This talk follows one small binder, a minibinder of 63 residues, as it was altered against the ATP-binding component of a bacterial arginine transport system. Proteins of this family use ATP to power the movement of nutrients across a membrane. Every structure and every verdict here is a structure prediction model's opinion of the interface; nothing was measured at the bench.

The target, as modelled: MRHARADKLLERLTPYADRFPLHLSGGQQQRVAIARALMMEPQVLLFDEPTAALDPEITAQIVSIIRELAQTHITQVIVTHEVEVARKTASQVVYMENGRIIEQGDASHFTQPQTDAFAHYLSH

The starting design, our first reference: SSDFEREPIPQPGEKPSARQRRIFQIAVEILERRAREAGPGVTMSDIMAAVAEELARRVRRMQ

Backbone model:
Amino acid sequence: MRHARADKLLERLTPYADRFPLHLSGGQQQRVAIARALMMEPQVLLFDEPTAALDPEITAQIVSIIRELAQTHITQVIVTHEVEVARKTASQVVYMENGRIIEQGDASHFTQPQTDAFAHYLSH
Amino acid sequence: SSDFEREPIPQPGEKPSARQRRIFQIAVEILERRAREAGPGVTMSDIMAAVAEELARRVRRMQ
């Protein structure tokens, strides 16, 4: 609905609007970045390692925000190496190695992996 | 939704719509292609920025 207007704003705010990977240190900085992105009324949020280098308390806050956003029509794509974060937030999972999809499916794949590669990765 | 190994039963908004699943699959397709085509010195951050730009264009066209 507002994406045509977002395109006009993007031309004026390109450094901010074209970059949805949210790589900010500290949990409060991450929450601010998420809030700023939401002001553009996006259909999609792309998170690039949203909880990397955060302590458990701040990680839980970011996970809670992601789960709240899952109740909206916004599509979230989360790239993370933290298995427990992916398990707590994902309804769909894609496991990739060297730019190739090895396994994908719903969240049952976290408990019943279909490939030895993903099973090995989950054992860490 | 009960397939998740987590504490409470998921809320209804935790199940993606058909549109959300389609957008997610487009994002995965772009990510796979760009990650596969990335040359030396290209970081994941570079790849994700390119994915975001291309995905924004594709989602806009779905309107």
């Amino acid at each position: 609905m507002r994406h045509a207007r977002a395109d006009k704003l993007l031309e004026r705010l390109t450094p901010y609007a074209d970059r949805f990977p949210l790589h900010l240190s500290g949990g409060q900085q991450q929450r601010v970045a998420i809030a700023r992105a939401l002001m553009m009324e996006p259909q999609v949020l792309l998170f690039d390692e949203p909880t990397a280098a955060l302590d458990p308390e701040i990680t839980a806050q970011i996970v809670s925000i992601i789960r709240e956003l899952a109740q909206t029509h916004i599509t979230q794509v989360i790239v993370t190496h933290e298995v427990e974060v992916a398990r707590k937030t994902a309804s769909q999972v894609v496991y990739m190695e060297n730019g190739r999809i090895i396994e994908q499916g719903d969240a049952s794949h976290f408990t019943q992996p279909q490939t030895d590669a993903f099973a090995h990765y989950l054992s860490h | 939704s009960s397939d998740f190994e987590r504490e409470p039963i998921p809320q209804p908004g935790e199940k993606p719509s058909a549109r959300q699943r389609r957008i997610f699959q487009i994002a995965v397709e772009i990510l796979e292609r760009r990650a596969r085509e990335a040359g030396p010195g290209v970081t994941m951050s570079d790849i994700m920025a390119a994915v975001a730009e291309e995905l924004a264009r594709r989602v806009r066209r779905m309107q």

The site on the target is mostly greasy. Its strands offer Val44, Leu46, Val77, Ile78, Val79, Val94 and Met96, and its helices add Ala86, Phe118 and Tyr121. Charge sits around this surface, at Asp48, Glu49, Glu97 and Arg100. The binder meets it with a strand near its start, followed by two helices.

## Step 1: E14D/V51L/A52V

The predicted consequence of E14D/V51L/A52V was weakened binding, so the reference stayed as it was. Glu14, in a loop of the binder, had sat near the target's Ser91, and Asp14 lost that loose contact. On helix 2, Leu51 packed against the target's Leu46 just as Val51 had, and Val52 added packing there that Ala52 had lacked. The binder also shifted in place. Those contacts don't explain the loss; perhaps the bulkier helix residues fitted less well.

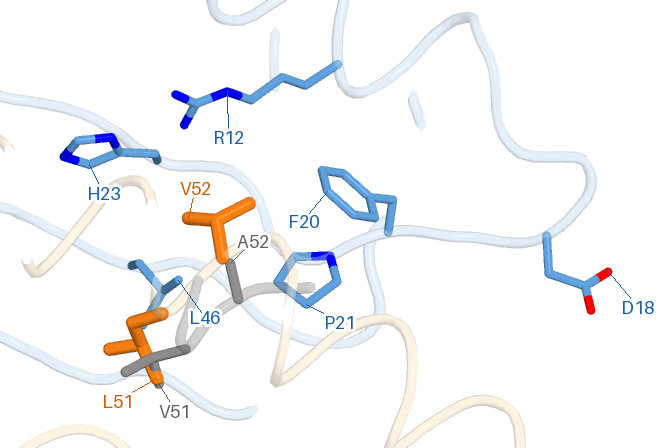
V51L and A52V, with the old side chains in gray, the new ones in orange and the target's residues, including Leu46 and His23, in blue. Dashes in these pictures mark polar contacts in a single prediction; a bond that most other predictions lack is treated as absent in the text.

## Step 2: L31K

As a result of L31K, predicted affinity toward the target was lost, and by a wide margin. The reference was kept. Leu31, on helix 1, had packed against the target's Met96. With Lys31, the model no longer settled on a clear placement for the binder, so there were no new contacts to trust. A likely reason is that lysine's charge sits poorly on a greasy patch.

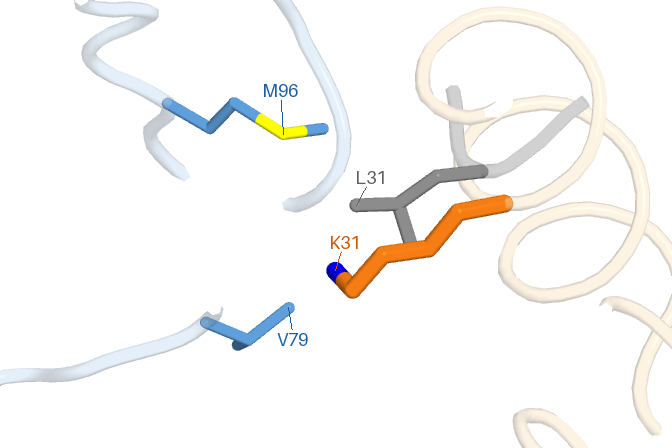
L31K beside the target's Val79 and Met96.

## Step 3: E14D

Versus the reference, E14D was predicted to bind about equally well, and it was not carried forward. This was the loop change from step 1, now on its own. Asp14 stayed loosely near the target's Ser91, as Glu14 had, though the binder shifted somewhat. Both side chains are acidic, which may be why the swap mattered so little.

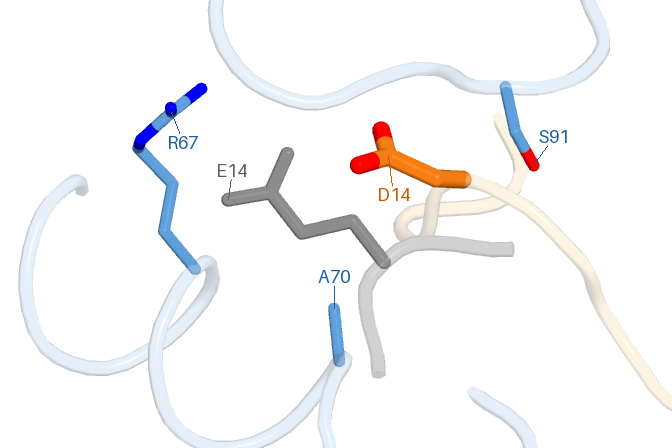
E14D near the target's Arg67, Ala70 and Ser91.

## Step 4: E7R/E14D

For binding to the target, E7R/E14D was predicted to be beneficial, and it became the new reference. Glu7, on the binder's strand, had made no steady contact. Arg7 formed a salt bridge with the target's Glu49, packed on Val79 and paired backbone to backbone with Met96. Nearby, Arg6 now packed on Tyr121 and Pro8 on Ala86. Asp14 still only brushed Ser91. Since E14D alone had been neutral, the gain points to E7R, plausibly because a positive charge suits Glu49 where a negative one did not.

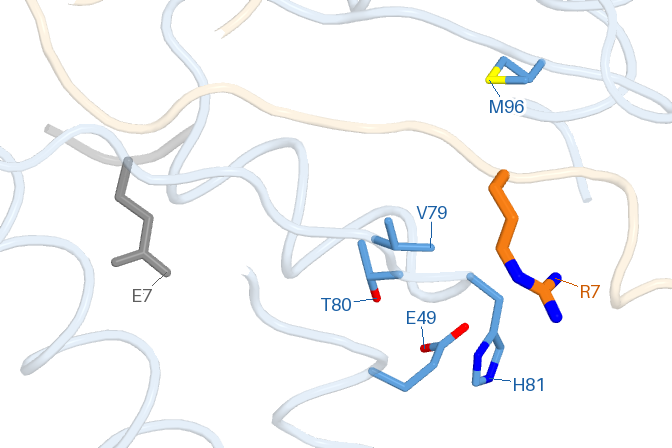
E7R beside the target's Glu49, Val79 and Met96, with the old binder laid onto the new pose.

## Step 5: Q11P/S45R

Given Q11P/S45R, the model expected diminished binding, and the reference held. Gln11, on the strand, had paired its backbone with the target's Ser91 and Gln92; Pro11 kept no steady contact. On helix 2, Ser45 had been loosely near Asp48, and Arg45 sat loosely near both His23 and Asp48. The binder shifted, and Arg7 lost its salt bridge with Glu49 and its backbone pairing with Met96. Proline's backbone can pair less fully in a strand, a likely part of the trouble, but the two changes were not separated.

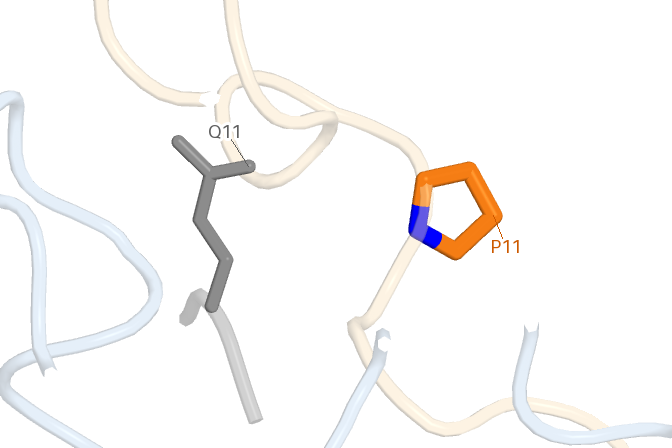
Q11P, with the old binder laid onto the new pose and no target residue close enough to be drawn.

## Step 6: D14H/Q20L

As for D14H/Q20L, the binder ended up binding far worse by the model's reckoning, and the reference was retained. Gln20, on helix 1, had used its side chain to hydrogen-bond the backbone of the target's Thr72, His73 and Ile74. Asp14 had merely been near Ser91. With both replaced, the model gave no placement worth trusting. Leucine cannot make hydrogen bonds through its side chain, which may have hurt, though D14H shares the blame until tested alone.

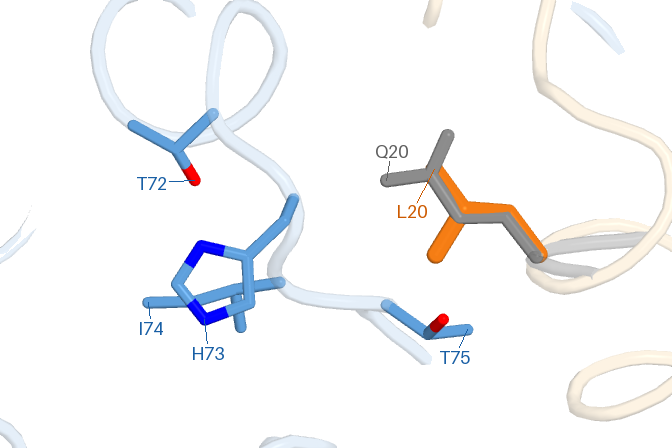
Q20L near the target's Thr72, His73, Ile74 and Thr75, with the variant laid onto the earlier design's pose.

## Step 7: R19Y/F24Y

The predicted consequence of R19Y/F24Y was much weaker binding, and the reference did not move. Both positions lie on helix 1. Tyr19 kept the hydrogen bond to the target's Gln43 that Arg19 had made. Phe24 had packed on Val77 and Val94; Tyr24 held only Val77. Elsewhere, Gly13 lost its backbone pairing with Thr89 and Val28 its packing on Ile101, while helix 2 picked up contacts with His23 and Pro21. Tyrosine's polar hydroxyl may be unwelcome among those valines, but the pair was tested together.

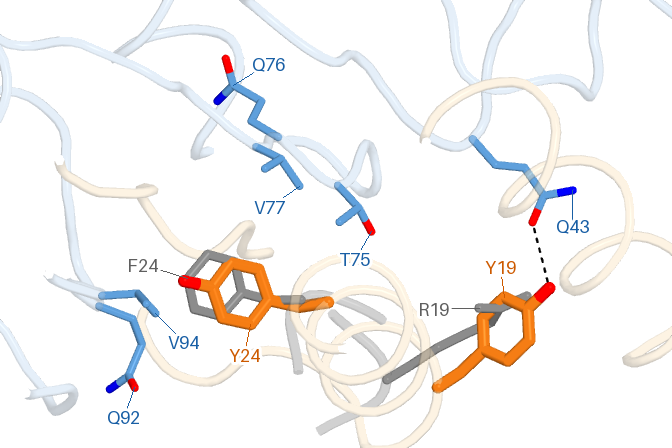
R19Y and F24Y near the target's Gln43, Val77 and Val94.

## Step 8: P8L

As a result of P8L, predicted affinity toward the target was gained, and Leu8 joined the reference. On the strand, Pro8 had paired its backbone with the target's Thr80 and packed on Thr80, Ala86 and Tyr121. Leu8 kept the pairing and packed on Val83, Ala86, Tyr95, Phe118 and Tyr121. Ile9 also gained packing on Val94, while Pro10 lost its backbone pairing with Ile78 and Phe24 its packing on Val77. The gain may come from the wider greasy contact, from removing a proline from a strand, or from both.

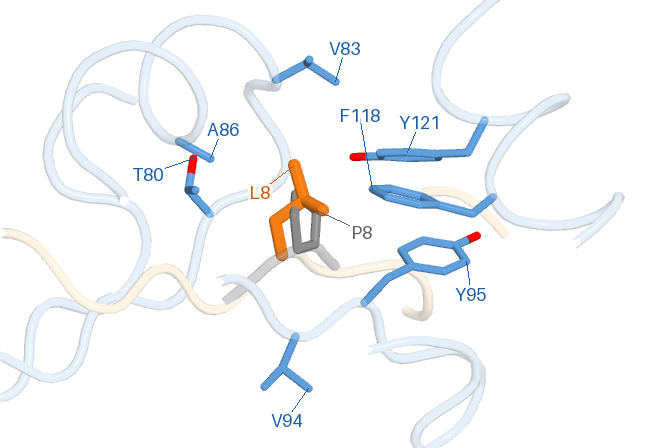
P8L among the target's Val83, Ala86, Tyr95, Phe118 and Tyr121.

## Step 9: E5Y/Q11R/M48E

Versus the reference, E5Y/Q11R/M48E was predicted to bind far worse, and it was dropped. In the loop before the strand, Tyr5 kept Glu5's backbone pairing and packing with the target's Asn98. Arg11 kept Gln11's backbone pairing with Ser91 and Gln92, and its side chain added a hydrogen bond to Ser91. On helix 2, Met48 had packed on His23, Leu46, Asp48 and Val79. Glu48 lost His23 and Leu46 and sat close to the target's Asp48, where two negative charges should repel. That makes M48E the likeliest culprit, though not a proven one.

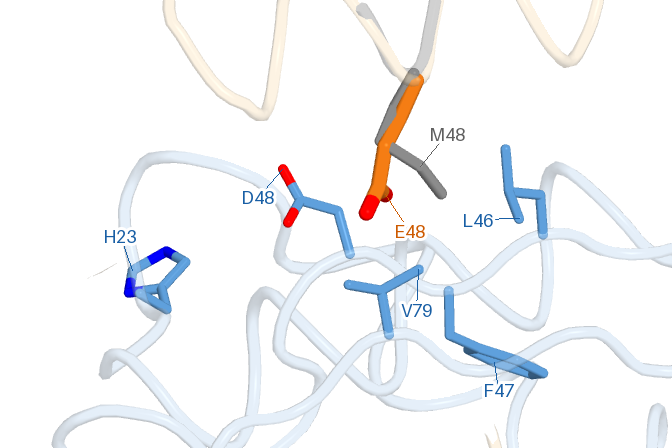
M48E beside the target's Leu46, Asp48 and Val79.

## Step 10: R6H/Q11L

For binding to the target, R6H/Q11L was predicted to be neutral, so the reference carried on without it. Both changes sit on the strand. Arg6 had packed on the target's Glu97 and Tyr121, and His6 kept these and added Tyr95. Leu11 kept Gln11's backbone pairing with Ser91 and Gln92, and packed on Gln92 too. Retaining the backbone pairing may be why the swap cost nothing.

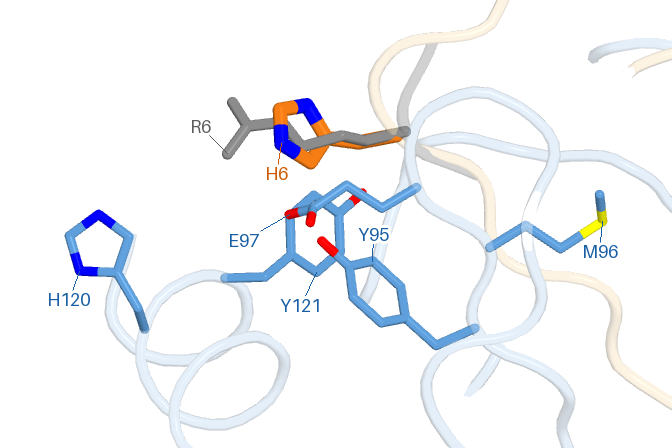
R6H near the target's Tyr95, Glu97 and Tyr121.

## Step 11: I9V

Given I9V, the model expected essentially unaltered binding, and Ile9 stayed in the reference. Ile9, on the strand, had paired its backbone with the target's Val94 and packed on Val94 and Met96. Val9 kept the pairing but lost the steady packing. Valine is only slightly smaller and equally greasy, which may explain the small effect.

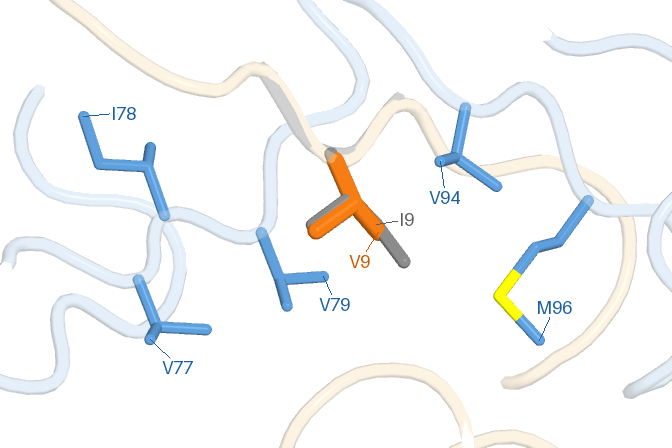
I9V near the target's Val79, Val94 and Met96.

## Step 12: L8A/A52Y

As for L8A/A52Y, the binder ended up binding about as well as before, by prediction, and the reference was unchanged. Leu8 had packed on the target's Val83, Ala86, Tyr95, Phe118 and Tyr121; Ala8 kept only Tyr121, along with the backbone pairing to Thr80. On helix 2, Tyr52 packed on Leu46, which Ala52 had only approached. Helix 1 lost contacts with Ile101 through Val28 and Glu32. The contacts alone would suggest a loss; Tyr52 may have offset it, but nothing here isolates that.

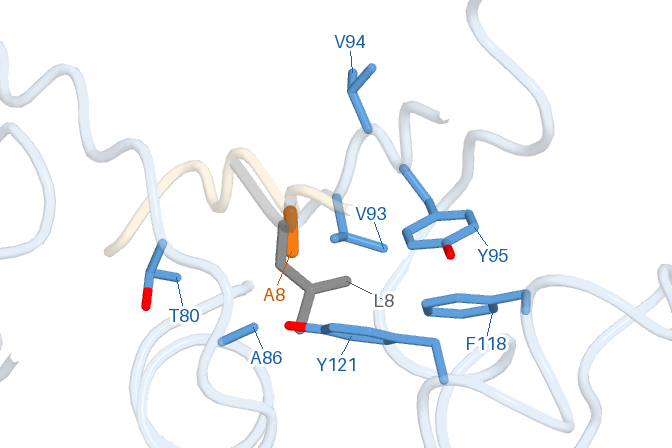
L8A near the target's Thr80, Ala86, Tyr95, Phe118 and Tyr121.

## Step 13: R6H/P10A/Q11L

The predicted consequence of R6H/P10A/Q11L was strengthened binding, and all these changes entered the reference. His6 and Leu11 made the same contacts as in step 10. Pro10, on the strand between them, had packed on the target's Ile78, Ala86 and Ala90. Ala10 kept only Ala86 but paired its backbone with Ile78. Phe24 regained Val77, while Gln20 lost its hydrogen bond to the backbone of Thr72. Because R6H/Q11L had been neutral, P10A seems to make the difference, probably because alanine pairs more readily in a strand than proline.

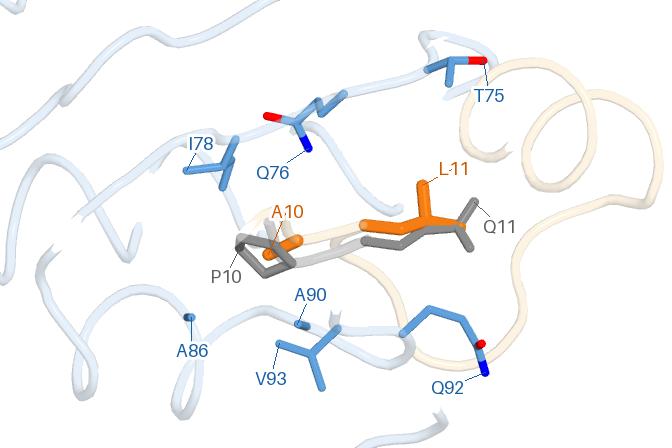
P10A and Q11L near the target's Ile78, Ala86, Ala90 and Gln92.

## Step 14: A27R/L31A/R60Q

As a result of A27R/L31A/R60Q, predicted affinity toward the target was lost, heavily, and the reference was kept. On helix 1, Ala27 had packed on the target's Val77, while Arg27 packed on Val44 instead. Leu31 had packed on Val79; Ala31 reached nothing steadily. On helix 2, Arg60's loose contact with Ala6 and Leu9 vanished with Gln60. The strand suffered too, as Ile9 lost Val79 and Val94. Alanine may simply be too small at position 31, but the changes came as a set.

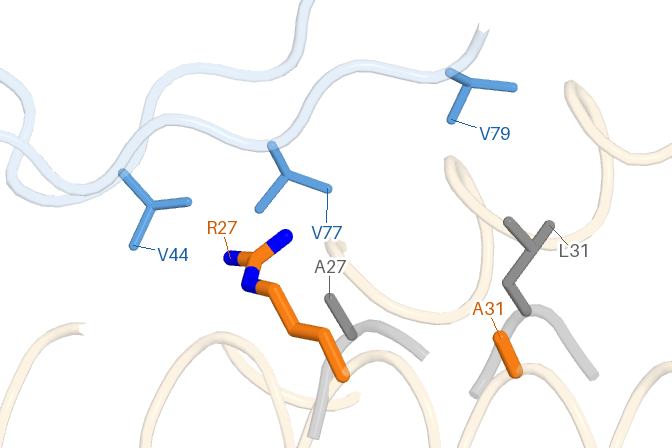
A27R and L31A near the target's Val44, Val77 and Val79.

## Step 15: R7F/I9V

Versus the reference, R7F/I9V was predicted to bind about equally well, and it was not adopted. On the strand, Phe7 gave up Arg7's salt bridge with the target's Glu49, yet kept Val79 and the backbone pairing with Met96, and packed on Met96 as well. Val9 kept its backbone pairing with Val94 and its packing on Val79. Greasy contact from the phenylalanine may have made up for the lost charge pair.

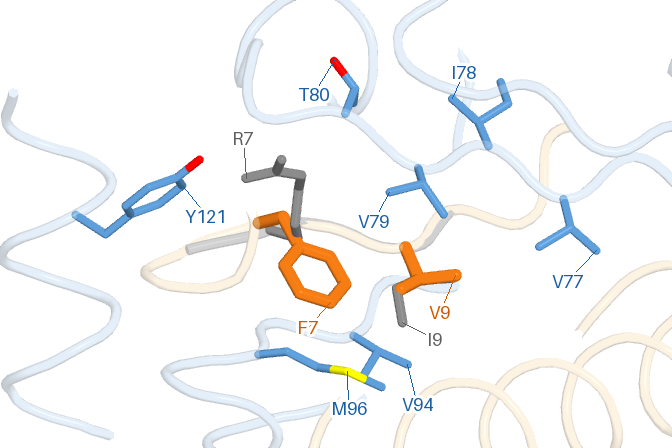
R7F and I9V near the target's Val79, Val94 and Met96.

## Step 16: F4Y/F24Y/L55K

For binding to the target, F4Y/F24Y/L55K was predicted to be strongly detrimental, and the reference stood. Phe4, in the opening loop, had only neared the target's Asn98, and Tyr4 lost even that. On helix 1, Tyr24 kept Val77 and Gln92, and its side chain hydrogen-bonded the backbone of Val94, where Phe24 had packed. On helix 2, Leu55 had packed on Leu10, while Lys55 touched nothing steadily. The binder shifted, and Arg7 lost its salt bridge with Glu49. Placing polar groups where greasy ones had been is a plausible cause, though no single change can be blamed.

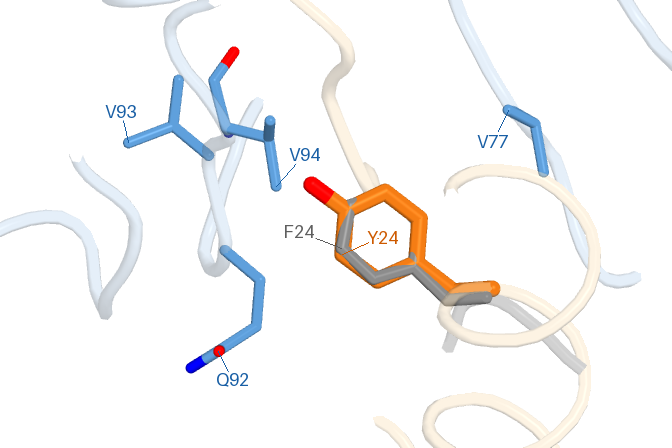
F24Y near the target's Val77, Gln92 and Val94.

## Where the design ended

The overall best was the design from step 13, which carries R6H/E7R/P8L/P10A/Q11L/E14D relative to the start. It was predicted to bind far better than the starting design, with a confidently modelled interface.

The final design: SSDFEHRLIALPGDKPSARQRRIFQIAVEILERRAREAGPGVTMSDIMAAVAEELARRVRRMQ

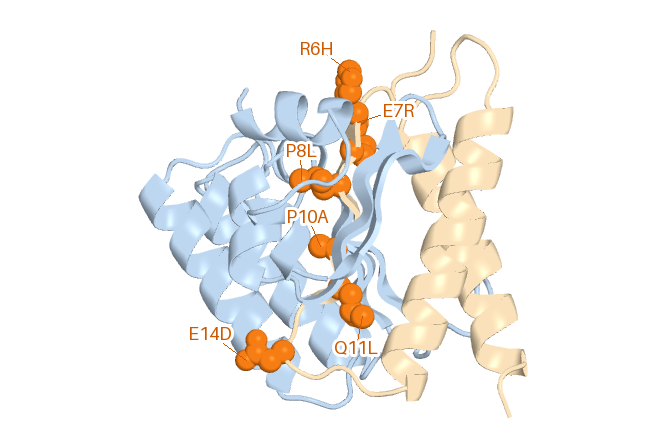
The whole final complex, with the target in pale blue, the binder in pale orange and the side chains that differ from the start as orange spheres.

## What this target wants from a binder

The predictions favor a strand that keeps its backbone paired with the target from position 5 to position 13. Proline is best avoided there: replacing it helped at position 8 and apparently at 10, and introducing it at 11 came with a loss. Leucine suits position 8, though alanine was tolerated alongside A52Y. Position 9 accepts isoleucine or valine. Position 7 favors arginine, facing Glu49, over glutamate, and phenylalanine looked about as good.

Helix 1 should present greasy side chains to the target's valines and Met96. Leucine at 31 has the clearest support, since lysine alone was ruinous there. Phenylalanine at 24 looks preferable to tyrosine, though tyrosine was only tried in company. Gln20, with its hydrogen bonds to the target's backbone, seems worth keeping, with the same caution.

On helix 2, methionine at 48 and leucine at 55 appear to suit the site. An acid facing Asp48, or a lysine in place of Leu55, is best avoided, although neither was tested alone.